# Mutations in a minibinder against a UspA domain-containing protein

The target is a UspA domain-containing protein from Betaproteobacteria.

Target sequence: MKLLVAIDGSAGALAALRFAMDLAAAGLPCSFVLVNVQEPASLYEVMTAHDAERIDAVRSAAGADLLRPAEALLEAAGHGFESEVAGGAPENLIPELAENYGCDLILLGARGAGHPEAGGLGKVALAVLTTATVPVTIVRQLAQDDGNSDAGDDGGRPNEEGV

Starting binder sequence: GAAEAEAAGGRSIAEVQAIMDEFFEELNRAESMAEGLRLIANAKRRLMRKISGLKSLTEEQKRRAKGWVEVIMEIGLQQAIRQEERRLRRQQ

Structure prediction before any mutation:
């Protein structure tokens, strides 16, 4: 099987990759396609950039930098993979890349890097679910799974039940 | 004064970006490579004309915006190519 994992630098995207690696560890014979989609720079960004003529190169390098932790995880685990930085709208590109690479499954985080909102699916996840021609797995991550997260954030339970 | 010029500049930029957004929505619905190429050519002309007519932009800002249009059209071309490859695979 070939698994597409969309990587945007968010914790949700890394959670999606870890879940995909868990499938492989459980015995799924698979390889990976890691994609980062760089939305085009806005016109405002181009007009105000210090070096506007290099914006494409900078965005491509930023996309490659976002893929590197995911590539390192797959390399360390000995998995076969391909990776690509592509320019365009993620909601359109992710299903297209999945089809062009011959992927059998798309894995995404529930929300992207620019959406710190609690709850709900991000715009990209909703659009991919609507348009993809292969199964889509949306992986939720715990927003505060690292560190200080004590069970149940005690402030919330005092207790009404204890009455 | 300067606040009005900046506000007018922001509105003009938003109009150019709206043309780009409309272009990608249309391209996403294109059903052939010929339609995709036609949408690209038309969007490029619309964007270049709109930018050239923006009196609120300096000549350097117009030059940067036109460079931006070339990048956008190349992204559109790559999308049209991928869409055509997908259509051809589905016919096999």
């Amino acid at each position: 099987m070939k698994l597409l994992v969309a990587i945007d630098g968010s914790a949700g995207a890394l959670a999606a990759l870890r879940f995909a690696m868990d499938l492989a560890a459980a015995g799924l014979p698979c390889s990976f396609v890691l994609v980062n989609v760089q939305e085009p720079a806005s016109l405002y960004e181009v007009m105000t950039a210090h070096d506007a003529e290099r914006i494409d190169a900078v965005r491509s390098a930023a996309g490659a930098d976002l893929l590197r932790p995911a590539e390192a995880l797959l390399e360390a685990a000995g998995h076969g993979f391909e990776s690509e930085v592509a320019g365009g709208a993620p909601e359109n590109l992710i299903p297209e890349l999945a089809e062009n690479y011959g992927c059998d499954l798309i894995l995404l985080g529930a929300r992207g890097a620019g959406h710190p909102e609690a709850g709900g699916l991000g715009k990209v996840a909703l659009a991919v679910l609507t348009t993809a021609t292969v199964p889509v797995t949306i992986v939720r991550q715990l927003a505060q799974d690292d560190g200080n997260s004590d069970a149940g954030d005690d402030g919330g339970r005092p207790n009404e039940e204890g009455v | 004064g300067a606040a009005e010029a900046e506000a007018a500049g922001g509105r003009s930029i938003a109009e150019v970006q709206a043309i780009m957004d409309e272009f990608f929505e249309e391209l996403n619905r294109a059903e052939s490579m010929a339609e995709g190429l036609r949408l690209i050519a038309n969007a490029k002309r619309r964007l270049m004309r709109k930018i050239s007519g923006l009196k609120s932009l300096t000549e350097e800002q117009k030059r940067r915006a036109k460079g931006w249009v070339e990048v956008i059209m190349e992204i559109g071309l790559q999308q049209a190519i991928r869409q055509e490859e997908r259509r051809l695979r589905r016919q096999q």

All structures here, and all verdicts on whether binding strengthens, weakens or holds, are computed rather than measured.

## Leu57Tyr + Trp68Met

How does Leu57Tyr + Trp68Met affect binding?

Predicted binding is impaired, so the starting design remains the template, the best design so far. In it, the binder's loop residue Leu57 rests on target Met47, while Trp68 in helix 3 lies against target Leu43 and Val46 and hydrogen-bonds to the Ala41 backbone. Methionine cannot donate that bond, but the candidate has no reliable pose and neither mutation can be blamed alone.

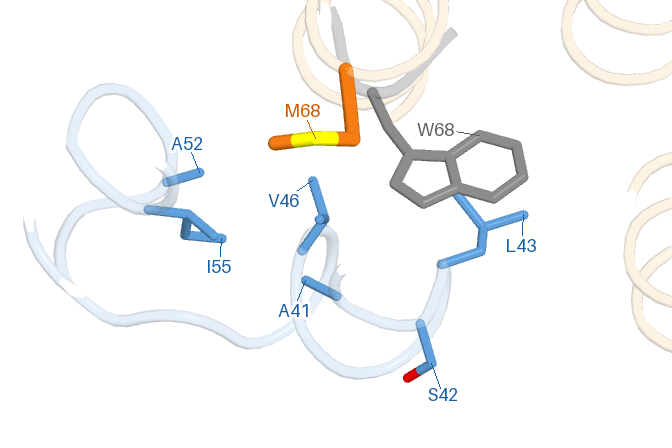
Trp68Met overlaid on the template's pose near target Ala41, Leu43 and Val46, with the old side chain gray, the new one orange and target residues blue. Here and below, any dashes link polar atoms that lie close in one sampled model; only those that persist from model to model count as bonds in the text.

## Trp68Phe + Gln79Lys

Can you tell me whether Trp68Phe + Gln79Lys damages the interface?

Yes, binding is expected to suffer, and the template stays. Phenylalanine is aromatic but lacks the ring NH that bonds to target Ala41. Binder Gln79, also in helix 3, only grazes target Asn92 and Glu96. Where the new side chains sit is uncertain, as is their share in the loss.

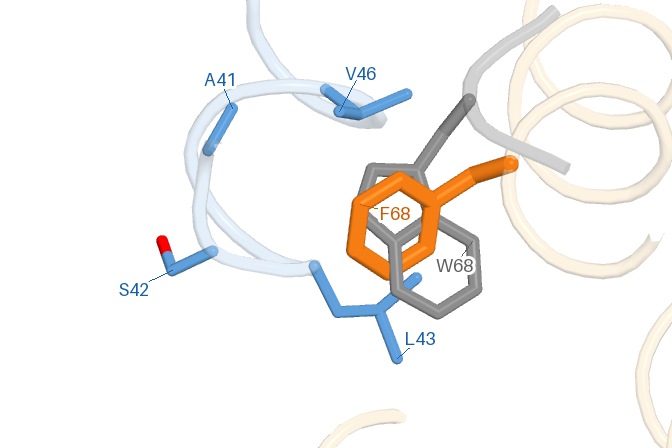
Trp68Phe beside target Ala41, Ser42, Leu43 and Val46.

## Gln17Lys

Is Gln17Lys deleterious to binding?

Yes, it is predicted to be, and it is dropped. Gln17, in the binder's helix 1, leans on target Leu43. A positive charge may be unwelcome beside that hydrophobic side chain, though no dependable pose supports the inference.

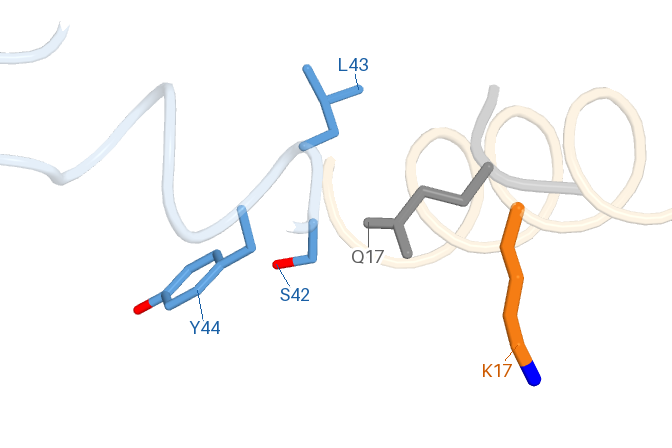
Gln17Lys overlaid on the template's pose near target Ser42, Leu43 and Tyr44.

## Trp68Leu

What is the binding outcome of Trp68Leu?

Modelled binding is impaired, so the binder keeps Trp68. The candidate cannot be placed with confidence, but this lone mutation shows that the position matters. Leucine is hydrophobic, yet probably covers less of target Leu43 and Val46, and its side chain cannot bond to Ala41.

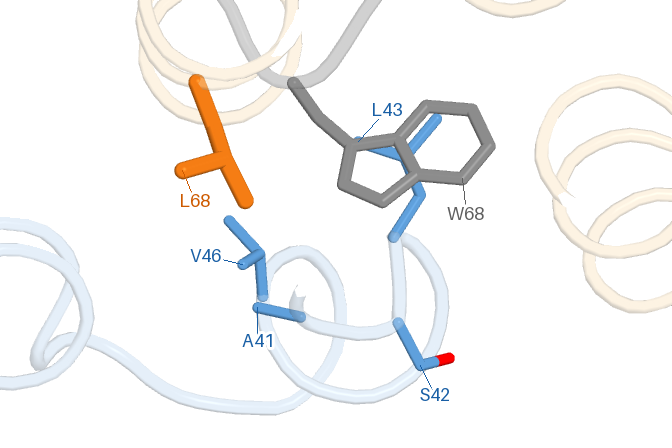
Trp68Leu with target Ala41, Ser42, Leu43 and Val46.

## Ile13Trp + Gln17Ile + Trp68Asp

Does Ile13Trp + Gln17Ile + Trp68Asp harm the interface?

Yes, predicted binding suffers, and none of these mutations is kept. In the template, Ile13 of helix 1 nestles against target Leu43, Tyr44 and Met47, and binder Gln17 and Trp68 also meet that leucine. Aspartate would bring charge to this oily patch, and tryptophan at 13 might crowd it, but the pose is unreliable and the effects cannot be separated.

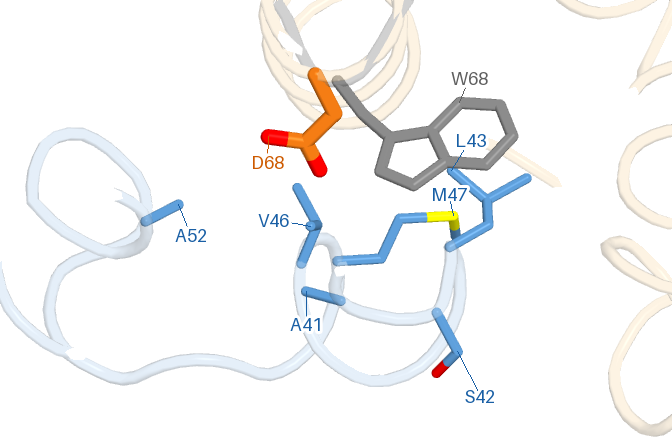
Trp68Asp overlaid on the template's pose near target Ala41, Leu43, Val46 and Met47.

## Leu57Phe + Arg64Ile

Is Leu57Phe + Arg64Ile detrimental to binding?

No, it is predicted to be advantageous, and this candidate becomes the template. Binder Phe57 keeps the loop's contact with target Met47. In helix 3, Arg64 hydrogen-bonds to the backbone of target Val46, Met47 and Ala49; Ile64 gives up those bonds, stays against Val46 and Met47, and touches His50 in place of Ala52.

Elsewhere, binder Arg82 gains hydrogen bonds to target Gly87 and Asn100, and binder Arg86 reaches target Glu96. More hydrophobic cover around the target's Met47 may explain the gain, though neither mutation is tested alone.

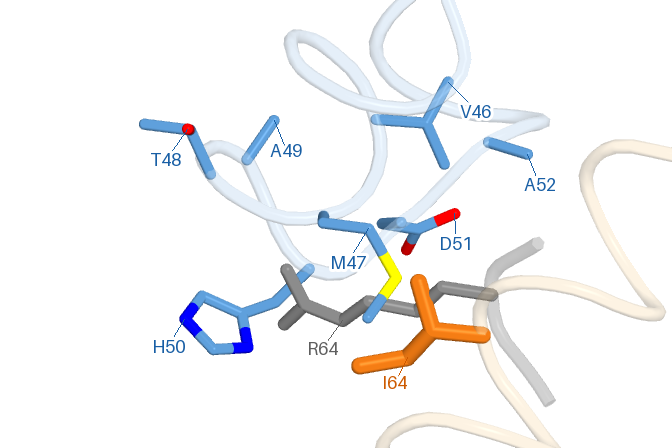
Arg64Ile among target Val46, Met47, Ala49, His50 and Ala52.

## Ile64Leu

How would you characterise binding after Ile64Leu?

It is computed to be weaker, so Ile64 stays. The binder's new leucine still meets target Met47 and His50 but loses Val46. Since the two side chains are isomers, shape is the likely cause: branching close to the backbone seems to fit better here.

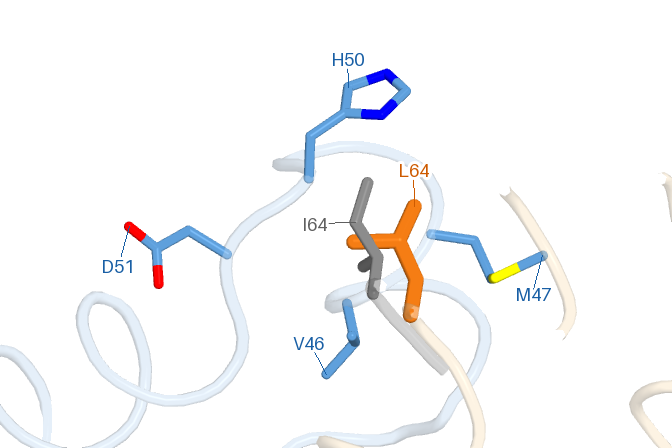
Ile64Leu next to target Val46, Met47 and His50.

## Ile75Trp

Could you say whether Ile75Trp damages the interface?

It is expected to benefit binding, and it joins the template. Ile75, in the binder's helix 3, touches only target Pro40. Tryptophan also spreads over target Gln38, Glu39, Asp56, Gly87 and Gly88 and hydrogen-bonds to Asp56, while binder Gln17 picks up target Ser42. The broad ring probably helps by covering more surface and supplying a donor for the carboxylate.

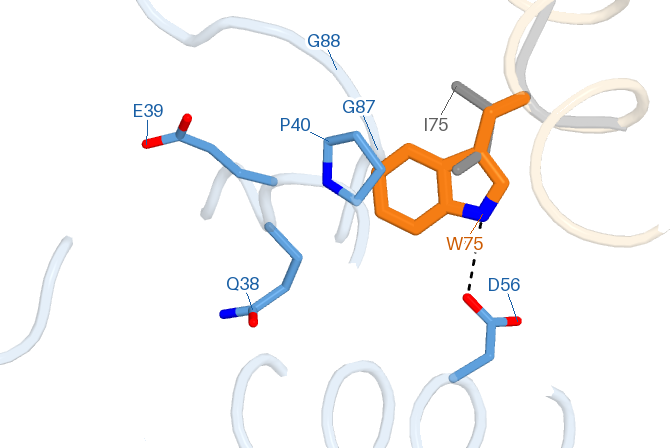
Ile75Trp with target Gln38, Glu39, Pro40, Asp56, Gly87 and Gly88.

## Gly10Leu

Is Gly10Leu harmful to binding?

No, it is predicted to be neutral, and the template is unchanged. Gly10 in the binder's helix 1 has no lasting contact with the target, whereas leucine reaches target Tyr44. An added hydrophobic contact does not always make a better design.

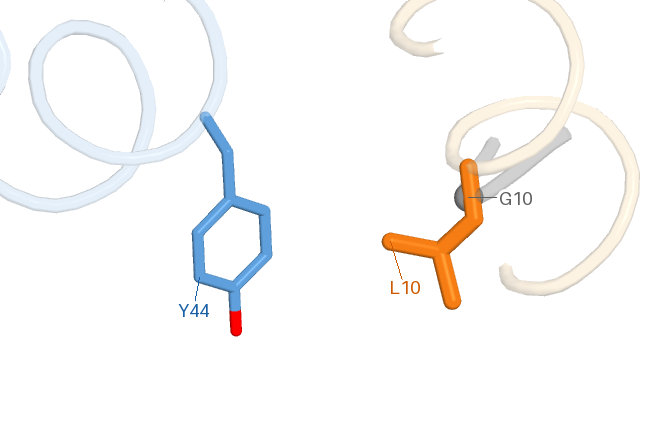
Gly10Leu beside target Tyr44.

## Trp68Tyr

What does Trp68Tyr do to binding?

Predicted binding is severely impaired, and Trp68 is retained. Tyrosine preserves the binder's hydrogen bond to target Ala41 and its contacts with Ser42, Leu43 and Val46, and even adds a bond to the Leu43 backbone. The contacts therefore do not explain the loss. Tryptophan's exact size and shape may be what counts, which would fit the other replacements tried here.

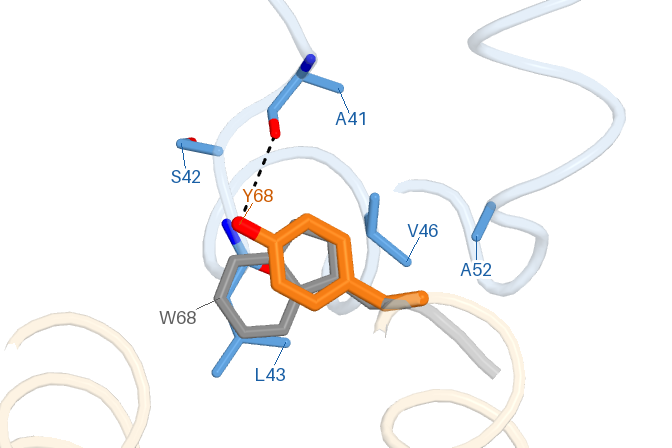
Trp68Tyr near target Ala41, Ser42, Leu43 and Val46.

## Gly9Tyr + Glu74Arg + Trp75Ile

Does Gly9Tyr + Glu74Arg + Trp75Ile damage the interface?

No, modelled binding benefits, and all three mutations are carried forward. Neither Gly9 in the binder's helix 1 nor Glu74 in helix 3 engages the target steadily. Tyr9 now lies against target Met47, and Arg74 forms salt bridges with target Glu53 and Asp56, acids that a glutamate would tend to repel.

Back as isoleucine, binder position 75 keeps only target Pro40, which binder Ile72 loses, while binder Arg90 gains target Glu99. The new tyrosine and arginine may together outweigh the loss of tryptophan, which was the better residue at 75 when compared alone.

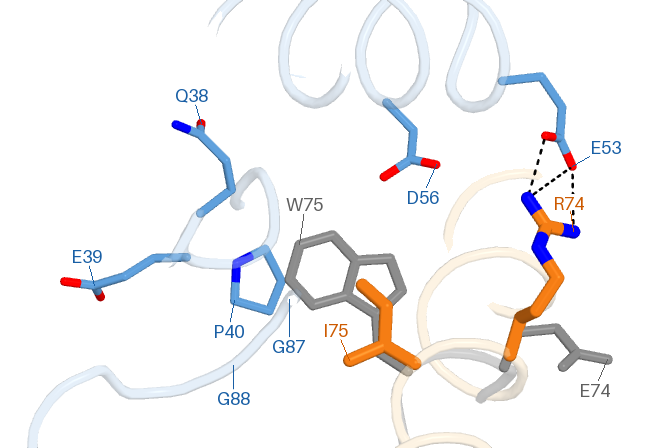
Trp75Ile and Glu74Arg with target Pro40, Glu53, Asp56 and Gly87.

## Gln17Ser + Val71Gln + Arg82Phe

Is Gln17Ser + Val71Gln + Arg82Phe deleterious to binding?

Yes, strongly so in the prediction, and the template stands. Binder Gln17 touches target Ser42 and bonds to the Leu43 backbone, whereas the shorter serine hardly reaches Leu43. In helix 3, Gln71 keeps valine's contacts with target Ala52 and Asp56 but loses Glu53. Phe82 settles against target Glu84, Ala86, Leu93 and Leu97, giving up arginine's salt bridge with Glu96 and hydrogen bonds to Gly87 and Asn100.

Binder Gln78 takes over a bond to target Gly87, but binder Arg74 loses its bridge to target Glu53. Weaker charge pairing is a plausible cause, although no mutation is isolated.

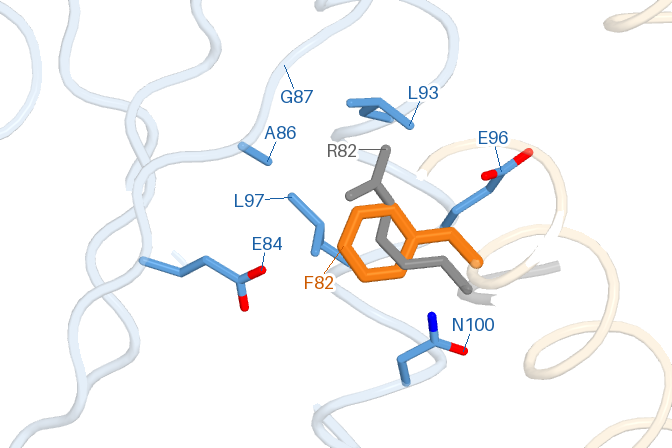
Arg82Phe among target Glu84, Gly87, Leu93, Glu96 and Leu97.

## Arg86His + Arg90Asn

How does binding fare with Arg86His + Arg90Asn?

It is predicted to fall sharply, so both arginines stay. Each sits late in the binder's helix 3 and forms a salt bridge with target Glu99. His86 instead hydrogen-bonds to target Glu99 and Asn100, and Asn90 only brushes Glu99. Binder Arg82 also loses its bridge to target Glu96 and its contact with Leu93. Shorter, largely neutral side chains appear to be poor substitutes on this acidic surface.

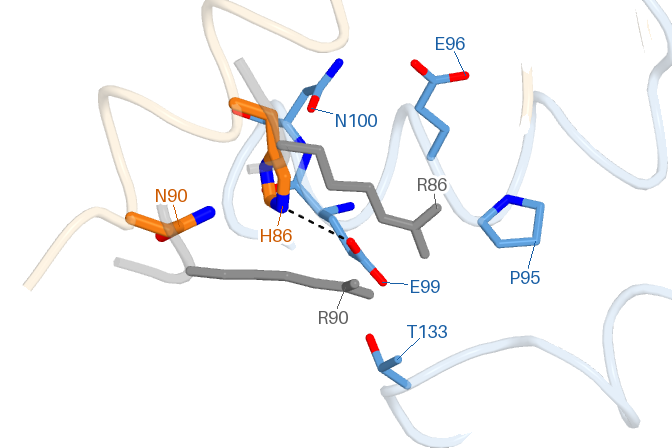
Arg86His and Arg90Asn near target Glu96, Glu99 and Asn100.

## Ser56Asp + Val71Leu + Ile81Asp

Can you tell me whether Ser56Asp + Val71Leu + Ile81Asp hurts the interface?

Binding is expected to hold about level, and the template is kept. Binder positions 56, in a loop, and 81, in helix 3, make no sustained target contact before or after, which may be why aspartate is tolerated. Leu71 retains target Ala52 and Asp56 but not Glu53. New contacts from binder Asn28 to target Asn92 and from binder Glu85 to target Asn100 bring no net gain.

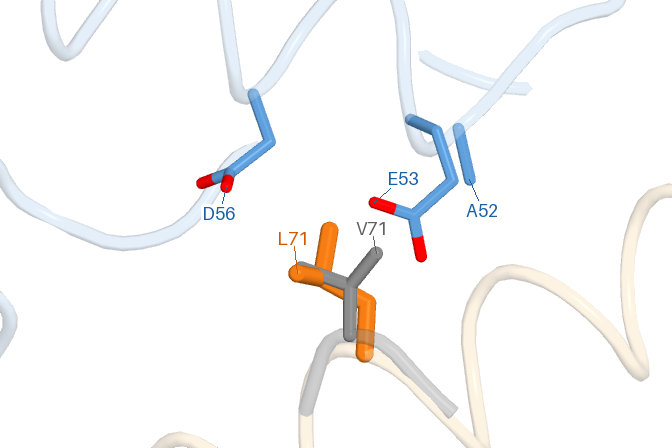
Val71Leu beside target Ala52, Glu53 and Asp56.

## Ile72Thr + Glu85His

Is Ile72Thr + Glu85His detrimental to binding?

No, it is computed to be advantageous, and the candidate becomes the template. Both positions lie in the binder's helix 3 and only skim the target before and after, 72 near Pro40 and 85 near Asn100. Binder Ile75 gains target Gly87, while binder Arg90 sits less snugly against target Glu99. These shifts do not clearly explain the result, though removing a negative charge near the acidic target helix might help.

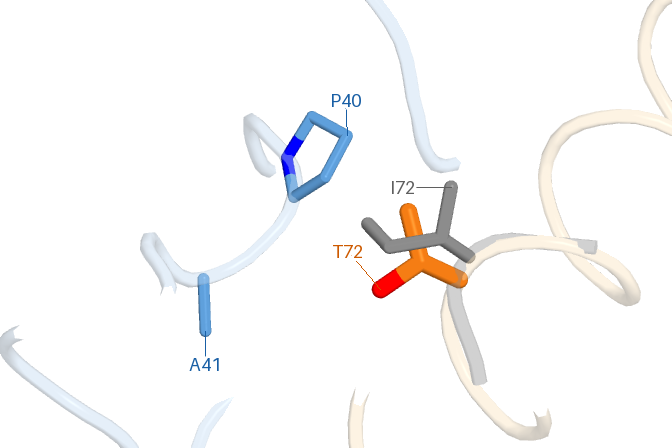
Ile72Thr with target Pro40 and Ala41.

## Arg86Pro

What is the binding outcome of Arg86Pro?

Modelled binding is greatly impaired, and the mutation is dropped. Binder Arg86 lies along target Glu96, forms a salt bridge with Glu99 and bonds through its backbone to Asn100. Proline keeps only a faint contact with that asparagine, and binder Arg82 loses its own backbone bond to it. Besides removing a charge, proline lacks a backbone NH and probably distorts helix 3.

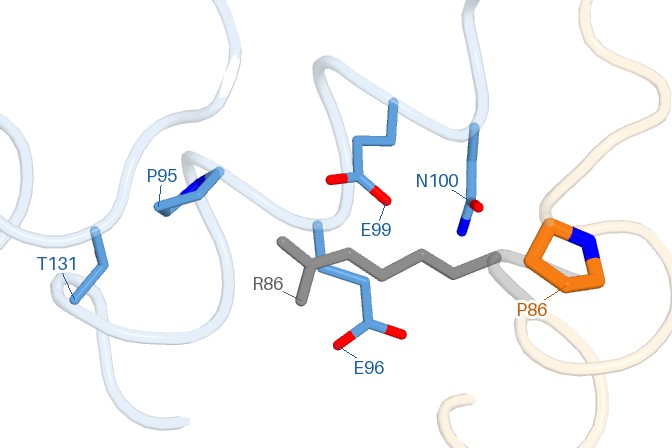
Arg86Pro near target Pro95, Glu96, Glu99 and Asn100.

## The resulting design

The best design overall carries Gly9Tyr + Leu57Phe + Arg64Ile + Ile72Thr + Glu74Arg + Glu85His. It is predicted to bind far better than the starting design, and its interface is modelled with confidence.

Its sequence: GAAEAEAAYGRSIAEVQAIMDEFFEELNRAESMAEGLRLIANAKRRLMRKISGLKSFTEEQKRIAKGWVEVTMRIGLQQAIRQEHRRLRRQQ

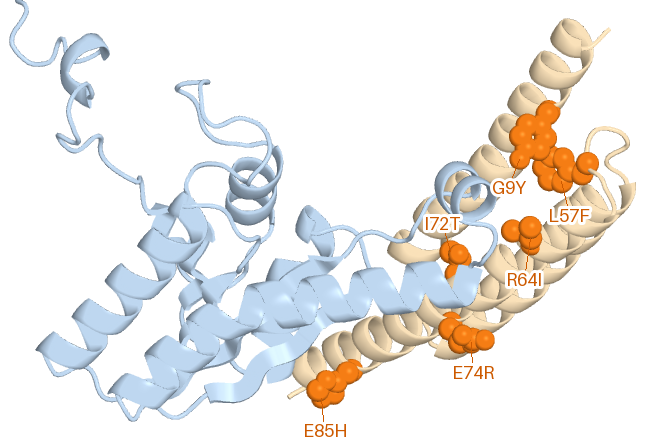
The whole final complex, with the target pale blue, the binder pale orange and the side chains that differ from the start as orange spheres.

## What does this target want from a binder?

Around the target's Leu43, Tyr44, Val46 and Met47, the predictions favor closely fitting hydrophobic cover. The clearest requirement is binder Trp68, which also bonds to the backbone of target Ala41. Isoleucine is preferred to leucine at binder position 64, and glutamine to lysine at 17. Binder Tyr9, Ile13, Val16, Phe57 and Gln61 complete this cover, although none is tested alone.

Along the target's acidic residues, the predictions favor arginines: binder Arg74 by target Glu53, Arg82 by target Glu96, and Arg86, Arg89 and Arg90 around target Glu99 and Asn100. In the middle of the binder's helix 3, position 71 appears to accept valine or leucine. Position 75 covers target Pro40, where tryptophan does better than isoleucine in a direct comparison but is untested alongside Arg74.

The predictions argue against replacing binder Trp68, even with another aromatic residue, against trading the salt-bridging arginines for neutral side chains, and against proline at position 86.